Shaping a minibinder to a strand edge on the thioesterase THEM4

An exposed strand edge asks a binder for backbone hydrogen bonds, while a shallow, largely nonpolar surface asks for side chains of the right shape. The site considered here, on a bacterial acyl-coenzyme A thioesterase, THEM4, asks for both at once, with charged residues scattered around it.

Target sequence: MKMGDKLKDDGYCFVCGKSNPYGLGLEFKQTDHGVTASFCADRRFQGYKGIVHGGIIAALLDEASVKALLLRGIKAVTAEINLRFKNPLSVNEEAIVNADIVQSHGKLHVIRAEIVNSGSKVIAHSMAKLFRYDE

Starting 63-residue minibinder: NFDDDDGGNYFEVTIKPPESQTLEMKKILDKLFGRKFSIYESNAYLLVFKVIREMKKHDWKGQ

Modelled complex:
Amino acid sequence: MKMGDKLKDDGYCFVCGKSNPYGLGLEFKQTDHGVTASFCADRRFQGYKGIVHGGIIAALLDEASVKALLLRGIKAVTAEINLRFKNPLSVNEEAIVNADIVQSHGKLHVIRAEIVNSGSKVIAHSMAKLFRYDE
Amino acid sequence: NFDDDDGGNYFEVTIKPPESQTLEMKKILDKLFGRKFSIYESNAYLLVFKVIREMKKHDWKGQ
Repeated sequence: MKMGDKLKDDGYCFVCGKSNPYGLGLEFKQTDHGVTASFCADRRFQGYKGIVHGGIIAALLDEASVKALLLRGIKAVTAEINLRFKNPLSVNEEAIVNADIVQSHGKLHVIRAEIVNSGSKVIAHSMAKLFRYDE
Repeated sequence: NFDDDDGGNYFEVTIKPPESQTLEMKKILDKLFGRKFSIYESNAYLLVFKVIREMKKHDWKGQ
């Protein structure tokens, strides 16, 4: 195995890894300006009584923002993210995470993301500054 | 979308993970799991840990 092969997704990504039996298994699809994925988090991901943990919500928003660039061939790190947690998401409740690139200037990309439930209620949203980072 | 907020209750946090802390997180993760983590993985873990830490500081559990 070459050194570069250790940087590949081995399928165990907590958010989208297909081989991780403890992961959420999200499949991100590219949209015109971003990405979208449906998900349903079971009680393995709960924090407070029947509610999806806020850390999981943050991970989903960040991962969607990163994927919006990665699926377009841009490897980036999150330099700043502003998160607003508005409504709880129940375990086993269907939801969608969306991210959209709203500004690009050089290595800087500004990305808006949100999680909504099946009734279009906003669970949380974020505004993130991602910088291209080529290892 | 922030502009469409109707003024309901929410918890807001801003995380600015410095590159030096991302590199330190990478060192920690490499040792803990016995494999090389990418800078991208390490940045994501650091970000999530900082969010959880902020939630604990403010006793936020209403998610």

The binder's strand pairs with target I81, L83 and F85. Its second helix runs from target Y133, past target D62, to target G54 and G55. Each round edits the working design, meaning the best one so far. All structures and binding outcomes here come from prediction, and none has been measured.

Round 1 makes F11M in the binder's strand, where the phenylalanine packs on target F85 and hydrogen-bonds to it through the backbone. Once F11M is in the sequence, predicted affinity is about the same, and the edit is not kept. Methionine loses the packing but retains the backbone bond, which suggests that the pairing matters more here than the ring.

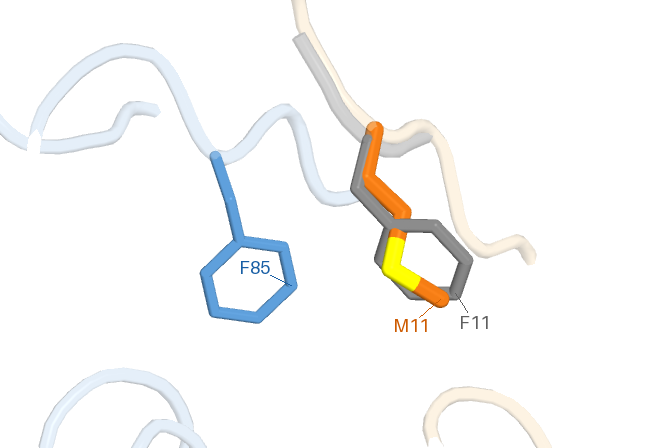
F11M beside target F85, with the old side chain in gray, the new one in orange and the target in blue. Here and below, any dashes link polar atoms that lie close in one sampled model; a bond that most other predictions lack is treated as absent in the text.

Round 2 makes M55H in the second helix, where methionine rests on target G54 and F85. In the M55H variant, modelled recognition of the target is far poorer than in the working design. Histidine reaches the same residues, but binder V51 loses its packing on target L83. A rigid, polar ring probably suits this nonpolar spot less well than a flexible chain, and methionine stays.

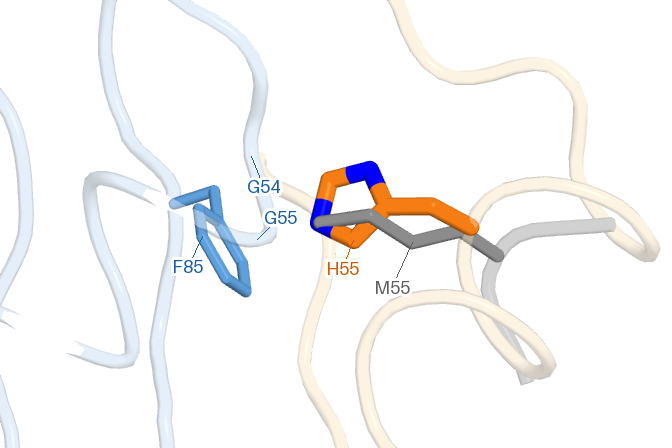
M55H with target G54, G55 and F85.

Round 3 makes N43K. This helix asparagine packs on target V77 and T78 and hydrogen-bonds to the backbone of the latter. It seems from the prediction that N43K is strongly unfavorable to binding, so it is dropped. Lysine gains a salt bridge to target D62 and still bonds to target T78, but the backbone bond disappears, as does binder I39's packing on target Y133 and E135. The new charge pair apparently cannot replace the short amide's close fit.

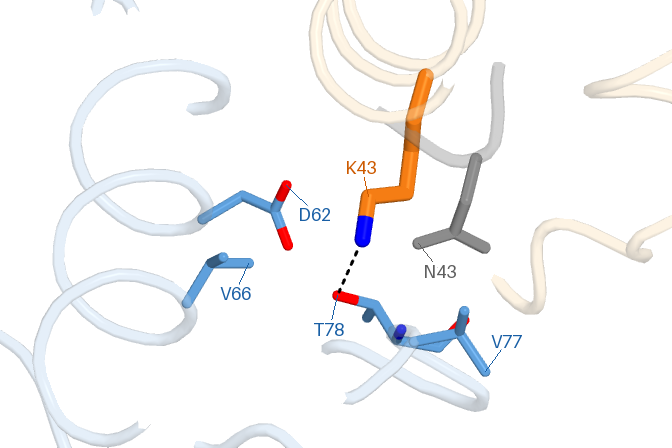
N43K with target D62, V66, V77 and T78.

Round 4 makes G62Q in the binder's tail, where glycine only grazes target P88. With the binder modified through G62Q, its computed affinity rises, and this becomes the working design. Glutamine makes no lasting contact with the target, so the interface does not explain the gain. Replacing glycine may restrict a floppy tail.

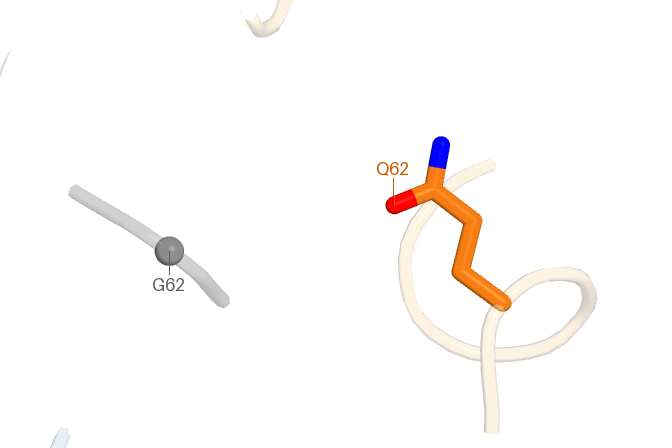
G62Q, with the old binder overlaid on the new pose and no target residue near enough to draw.

Round 5 combines P17V and K61R. The proline, just past the binder's strand, packs on target A79, while the tail lysine has no stable contact in the working design. In silico, the pair should raise affinity, and both edits are carried forward. V17 forms a backbone hydrogen bond with target A79, R61 packs on target Y48, and binder E19 engages target Y133. Valine has the backbone NH that proline lacks and plausibly extends the strand pairing, though neither edit can be credited separately.

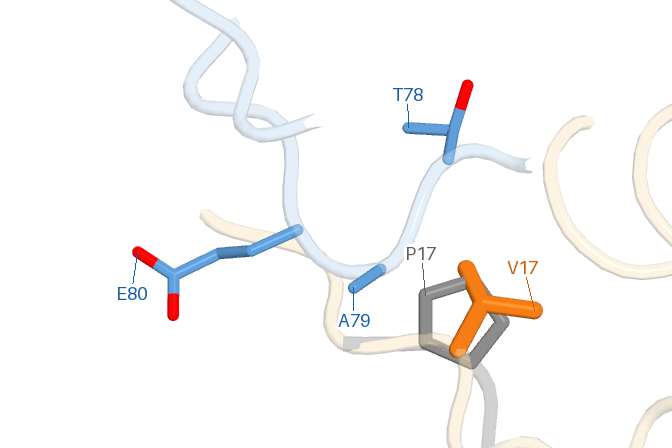
P17V with target T78, A79 and E80.

Round 6 combines L32R, at a first-helix leucine with no regular target contact, and M55F, at the methionine against target G54 and F85. Once both are in the sequence, affinity is expected to be far lower, and neither is kept. The model cannot place the variant reliably, and this round alone cannot say which edit is responsible.

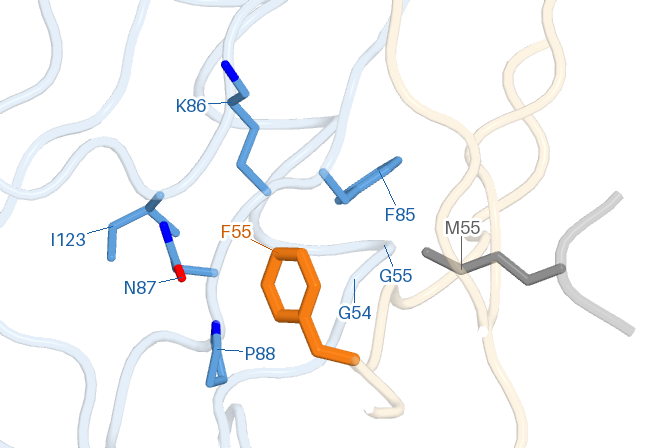
M55F overlaid on the earlier design's pose, near target G54, G55 and F85.

Round 7 makes A44R, at a second-helix alanine that just brushes target D62. In this variant, predicted recognition is much poorer, and alanine stays. No dependable pose emerges. Although a nearby aspartate might seem to invite arginine, there may be too little room for so long a side chain.

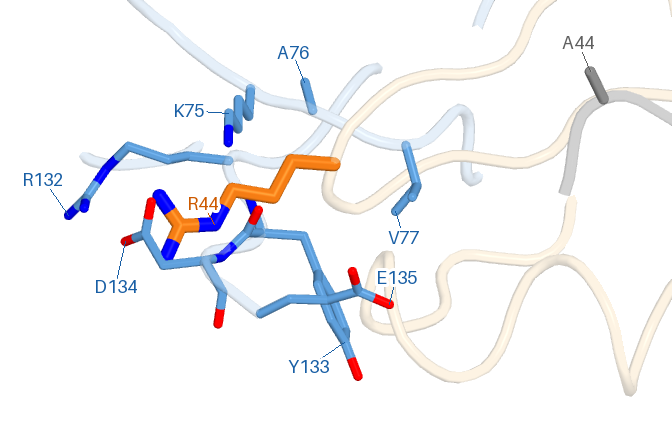
A44R overlaid on the earlier design's pose, with target K75, A76, V77 and Y133 among those drawn.

Round 8 makes Q62G, restoring glycine where the tail glutamine lightly touches target Y48. The model suggests that Q62G, placed in the working design, is highly unfavorable to binding, so glutamine is retained. The variant's placement becomes uncertain. Such a faint contact hardly accounts for this, but the direction agrees with round 4 and with a role in steadying the tail.

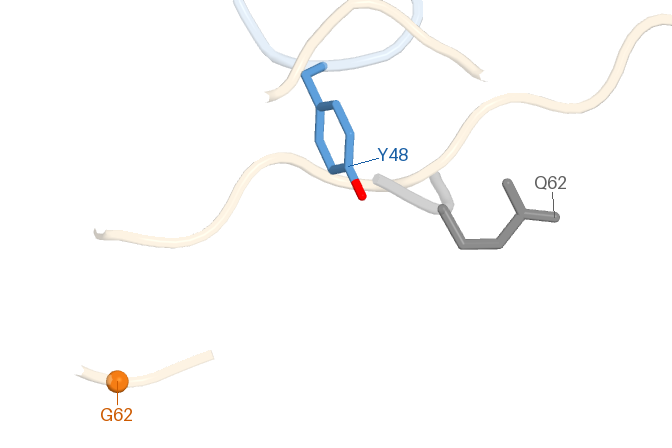
Q62G overlaid on the earlier design's pose, beside target Y48.

Round 9 makes M55F alone, again replacing the methionine on target G54 and F85. Through this edit, computed affinity falls steeply, and it is discarded. No trustworthy pose is found, so M55F is enough to produce a loss like that of round 6, and the effect of L32R remains unknown. Since phenylalanine is nonpolar, shape looks like a better explanation than polarity at this position.

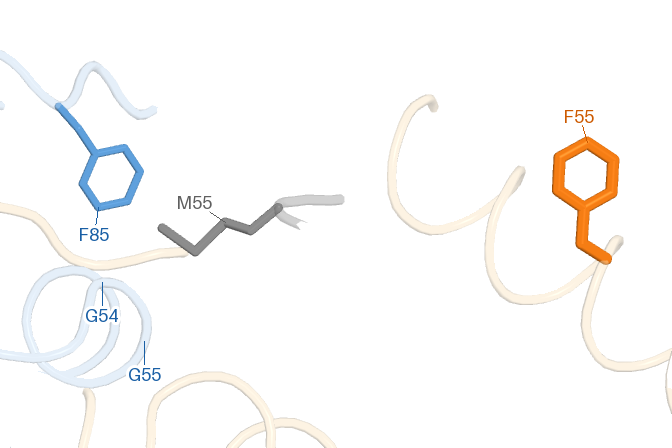
M55F overlaid on the earlier design's pose, against target G54, G55 and F85.

Round 10 combines Y40E and R53E in the second helix. The tyrosine spreads across target K75, A76, V77, Y133 and E135 and hydrogen-bonds to the backbone of target Y133, while the arginine has no persistent target contact. In silico, the pair should lower affinity, and it is set aside. E40 holds only target Y133, which binder E19 and I39 release, and E53 remains unengaged. The lost ring is a likely cause, though the edits are confounded.

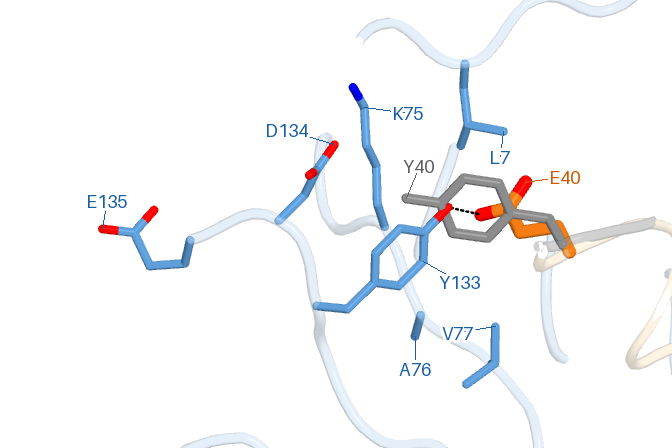
Y40E with target K75, A76, V77, Y133 and E135.

Round 11 combines E19F with A44R. The first-helix glutamate packs on and hydrogen-bonds to target Y133, and the alanine sits at the edge of target D62. Once these edits are in, predicted affinity is much lower, and neither is adopted. The complex has no credible pose. Because A44R did the same alone, this says little about phenylalanine at position 19.

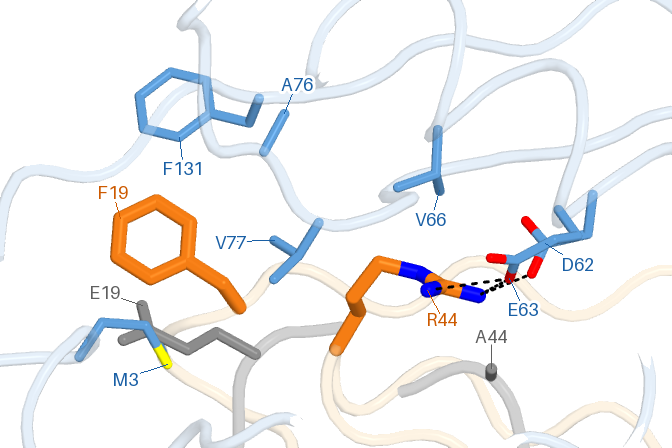
E19F and A44R, with target D62, E63, V66, V77 and F131 among those drawn.

Round 12 combines E12A and I39Y. The strand glutamate hydrogen-bonds to target N82 and forms a salt bridge with target R84, and the helix isoleucine packs on target Y133 and E135. In this variant, modelled recognition is poorer, so the working design stands. A12 keeps only packing on target R84, Y39 lies on target V77, and the binder shifts. Lost polar bonds, added bulk or both could be responsible.

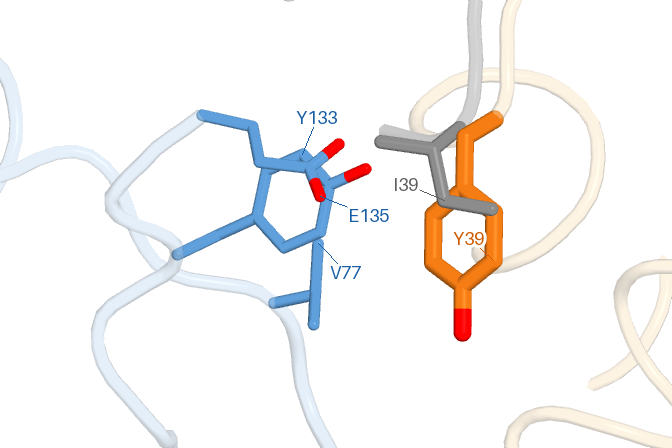
I39Y with target V77, Y133 and E135.

Round 13 makes F49S, at a second-helix phenylalanine with no consistent target contact. It appears from the prediction that F49S is unfavorable to binding, and it is left out. Serine makes no steady contact either, yet binder E19 and I39 let go of target Y133. The effect seems indirect: the ring may support the binder's own fold, and serine is also a weaker helix former.

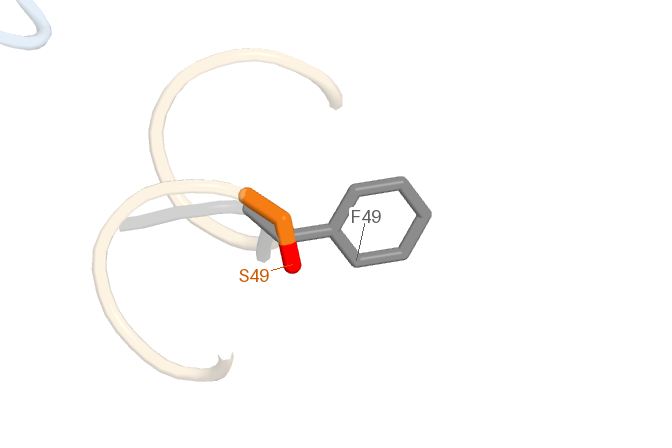
F49S, with no target residue close enough to draw.

Round 14 makes Y40E alone, replacing the tyrosine that spans target K75 to V77, Y133 and E135. With this modification, computed affinity falls, and tyrosine stays. Glutamate only skims target V77 and Y133, and binder E19 and I39 again lose target Y133. Y40E therefore suffices for a loss like that of round 10, probably because a carboxylate cannot cover the ring's broad footprint and sits poorly near an acidic stretch of the target.

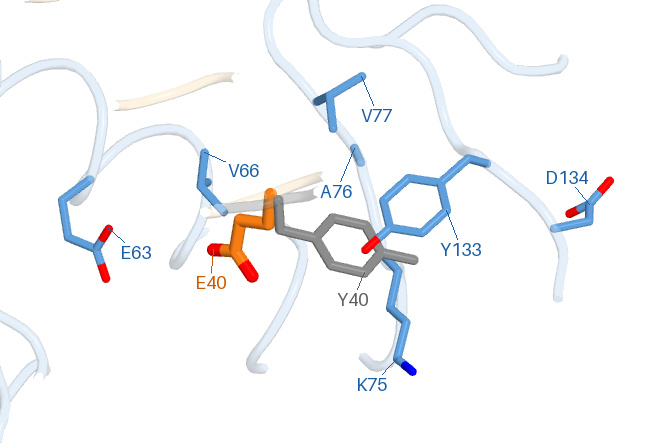
Y40E with target K75, A76, V77, Y133 and D134 among those drawn.

Round 15 makes W60Y in the tail, where tryptophan has only a glancing contact with target Y48. In silico, W60Y should lower affinity sharply, and it is not kept. Tyrosine finds no stable contact, the binder shifts, and binder E19 and I39 part from target Y133. The small local change leaves the size of this loss unexplained, though the larger ring may help organize the tail.

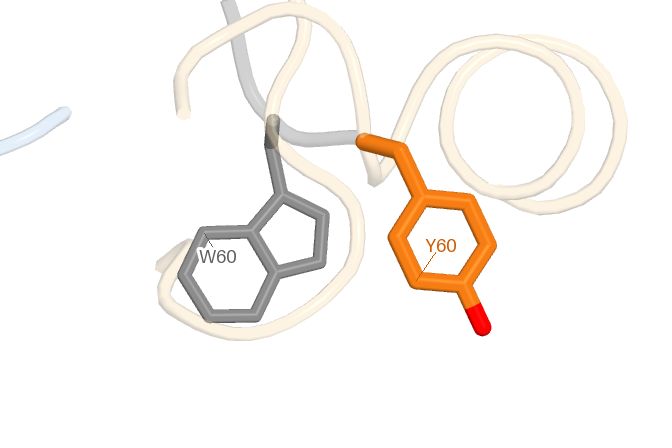
W60Y, with the old binder overlaid on the new pose and no target residue within drawing range.

Round 16 combines N9W and T14H. The loop asparagine grazes target F85 and K86, while the strand threonine packs on target E80 and hydrogen-bonds to target N82. Once both are in the sequence, affinity is predicted to be far lower, and they are dropped. No reliable pose remains. Either ring could disturb the strand pairing, but their effects cannot be separated.

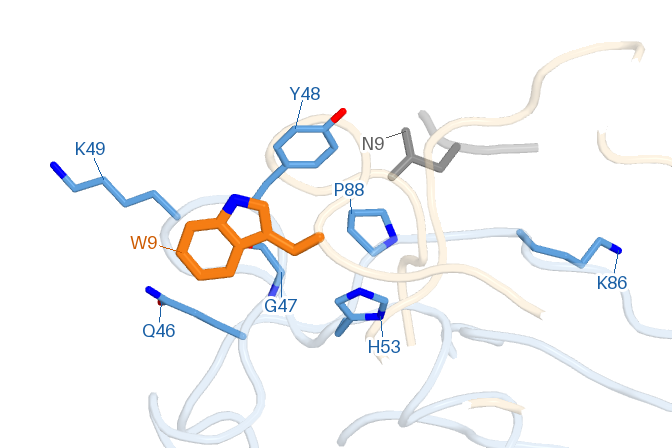
N9W overlaid on the earlier design's pose, near target Y48, H53, K86 and P88.

Round 17 makes M55Y, at the methionine lying over target G54 and F85. In the M55Y variant, computed recognition is far poorer, and methionine remains. The model again cannot settle on a pose. Histidine, phenylalanine and tyrosine differ in polarity but share a rigid ring, which suggests that this spot needs something slimmer and more pliable.

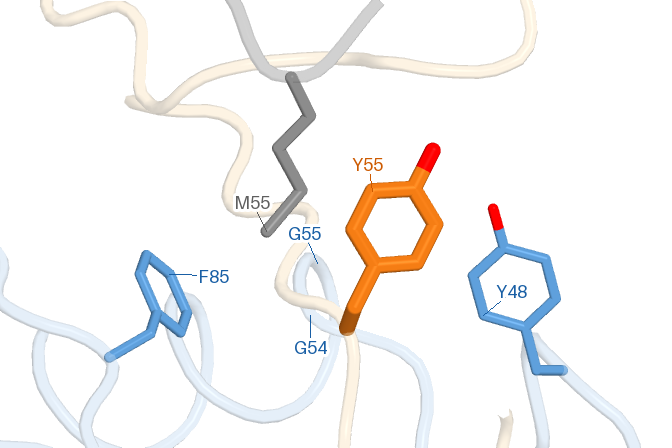
M55Y overlaid on the earlier design's pose, with target Y48, G54, G55 and F85.

Round 18 combines I39Q and A44M, changing the isoleucine on target Y133 and E135 and the alanine bordering target D62. The prediction suggests that the pair is strongly unfavorable to binding, and it is not retained. M44 reaches target F14, but Q39 has no lasting contact, and binder E19 and Y40 lose their hydrogen bonds to target Y133. Lost nonpolar packing at 39 or crowding at 44 could each explain this.

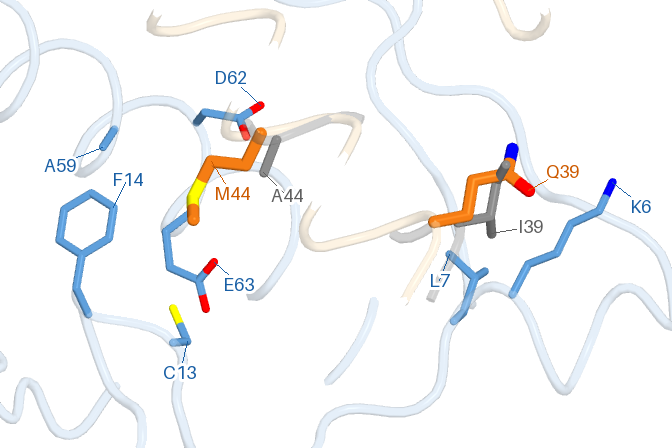
I39Q and A44M, with target F14, A59, D62 and E63 among those drawn.

The best design overall is the one from round 5, carrying P17V, K61R and G62Q. It is predicted to bind far better than the starting design, and its interface is modelled with confidence.

Final sequence: NFDDDDGGNYFEVTIKVPESQTLEMKKILDKLFGRKFSIYESNAYLLVFKVIREMKKHDWRQQ

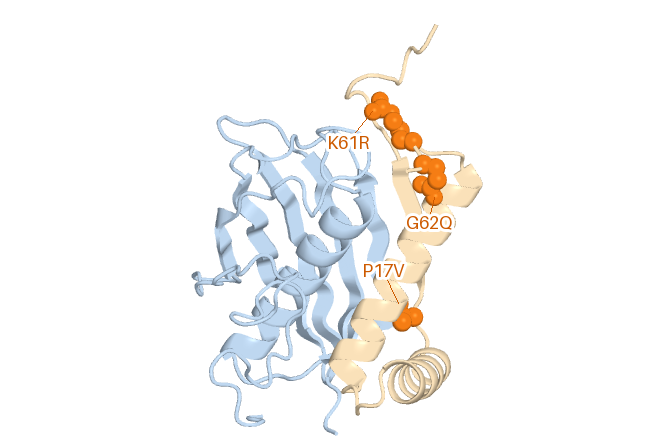
The final complex, with the target in pale blue, the binder in pale orange and the side chains that differ from the start as orange spheres.

For this target, the predictions favor a binder strand that pairs through its backbone with target A79, I81, L83 and F85. The best design uses V17, I15, V13 and F11 for this, and methionine is tolerated at 11. Binder E12 and T14 add polar bonds to target N82, and E12 to target R84, though neither was edited alone.

Along the helix, they favor a broad aromatic at binder 40, a short amide at 43 for the backbone of target T78, a small residue at 44, and flexible methionine at 55 against target G54 and F85. Binder I39 and E19 hold target Y133, contacts that many weaker variants lose, and the untested L47, V48, V51 and I52 supply nonpolar packing. Binder F49, W60 and Q62 appear worth keeping despite little direct contact, as does R61 on target Y48. The predictions disfavor rings at 55, glutamate at 40, glycine at 62, and long positive side chains at 43 or 44, even with target D62 close by.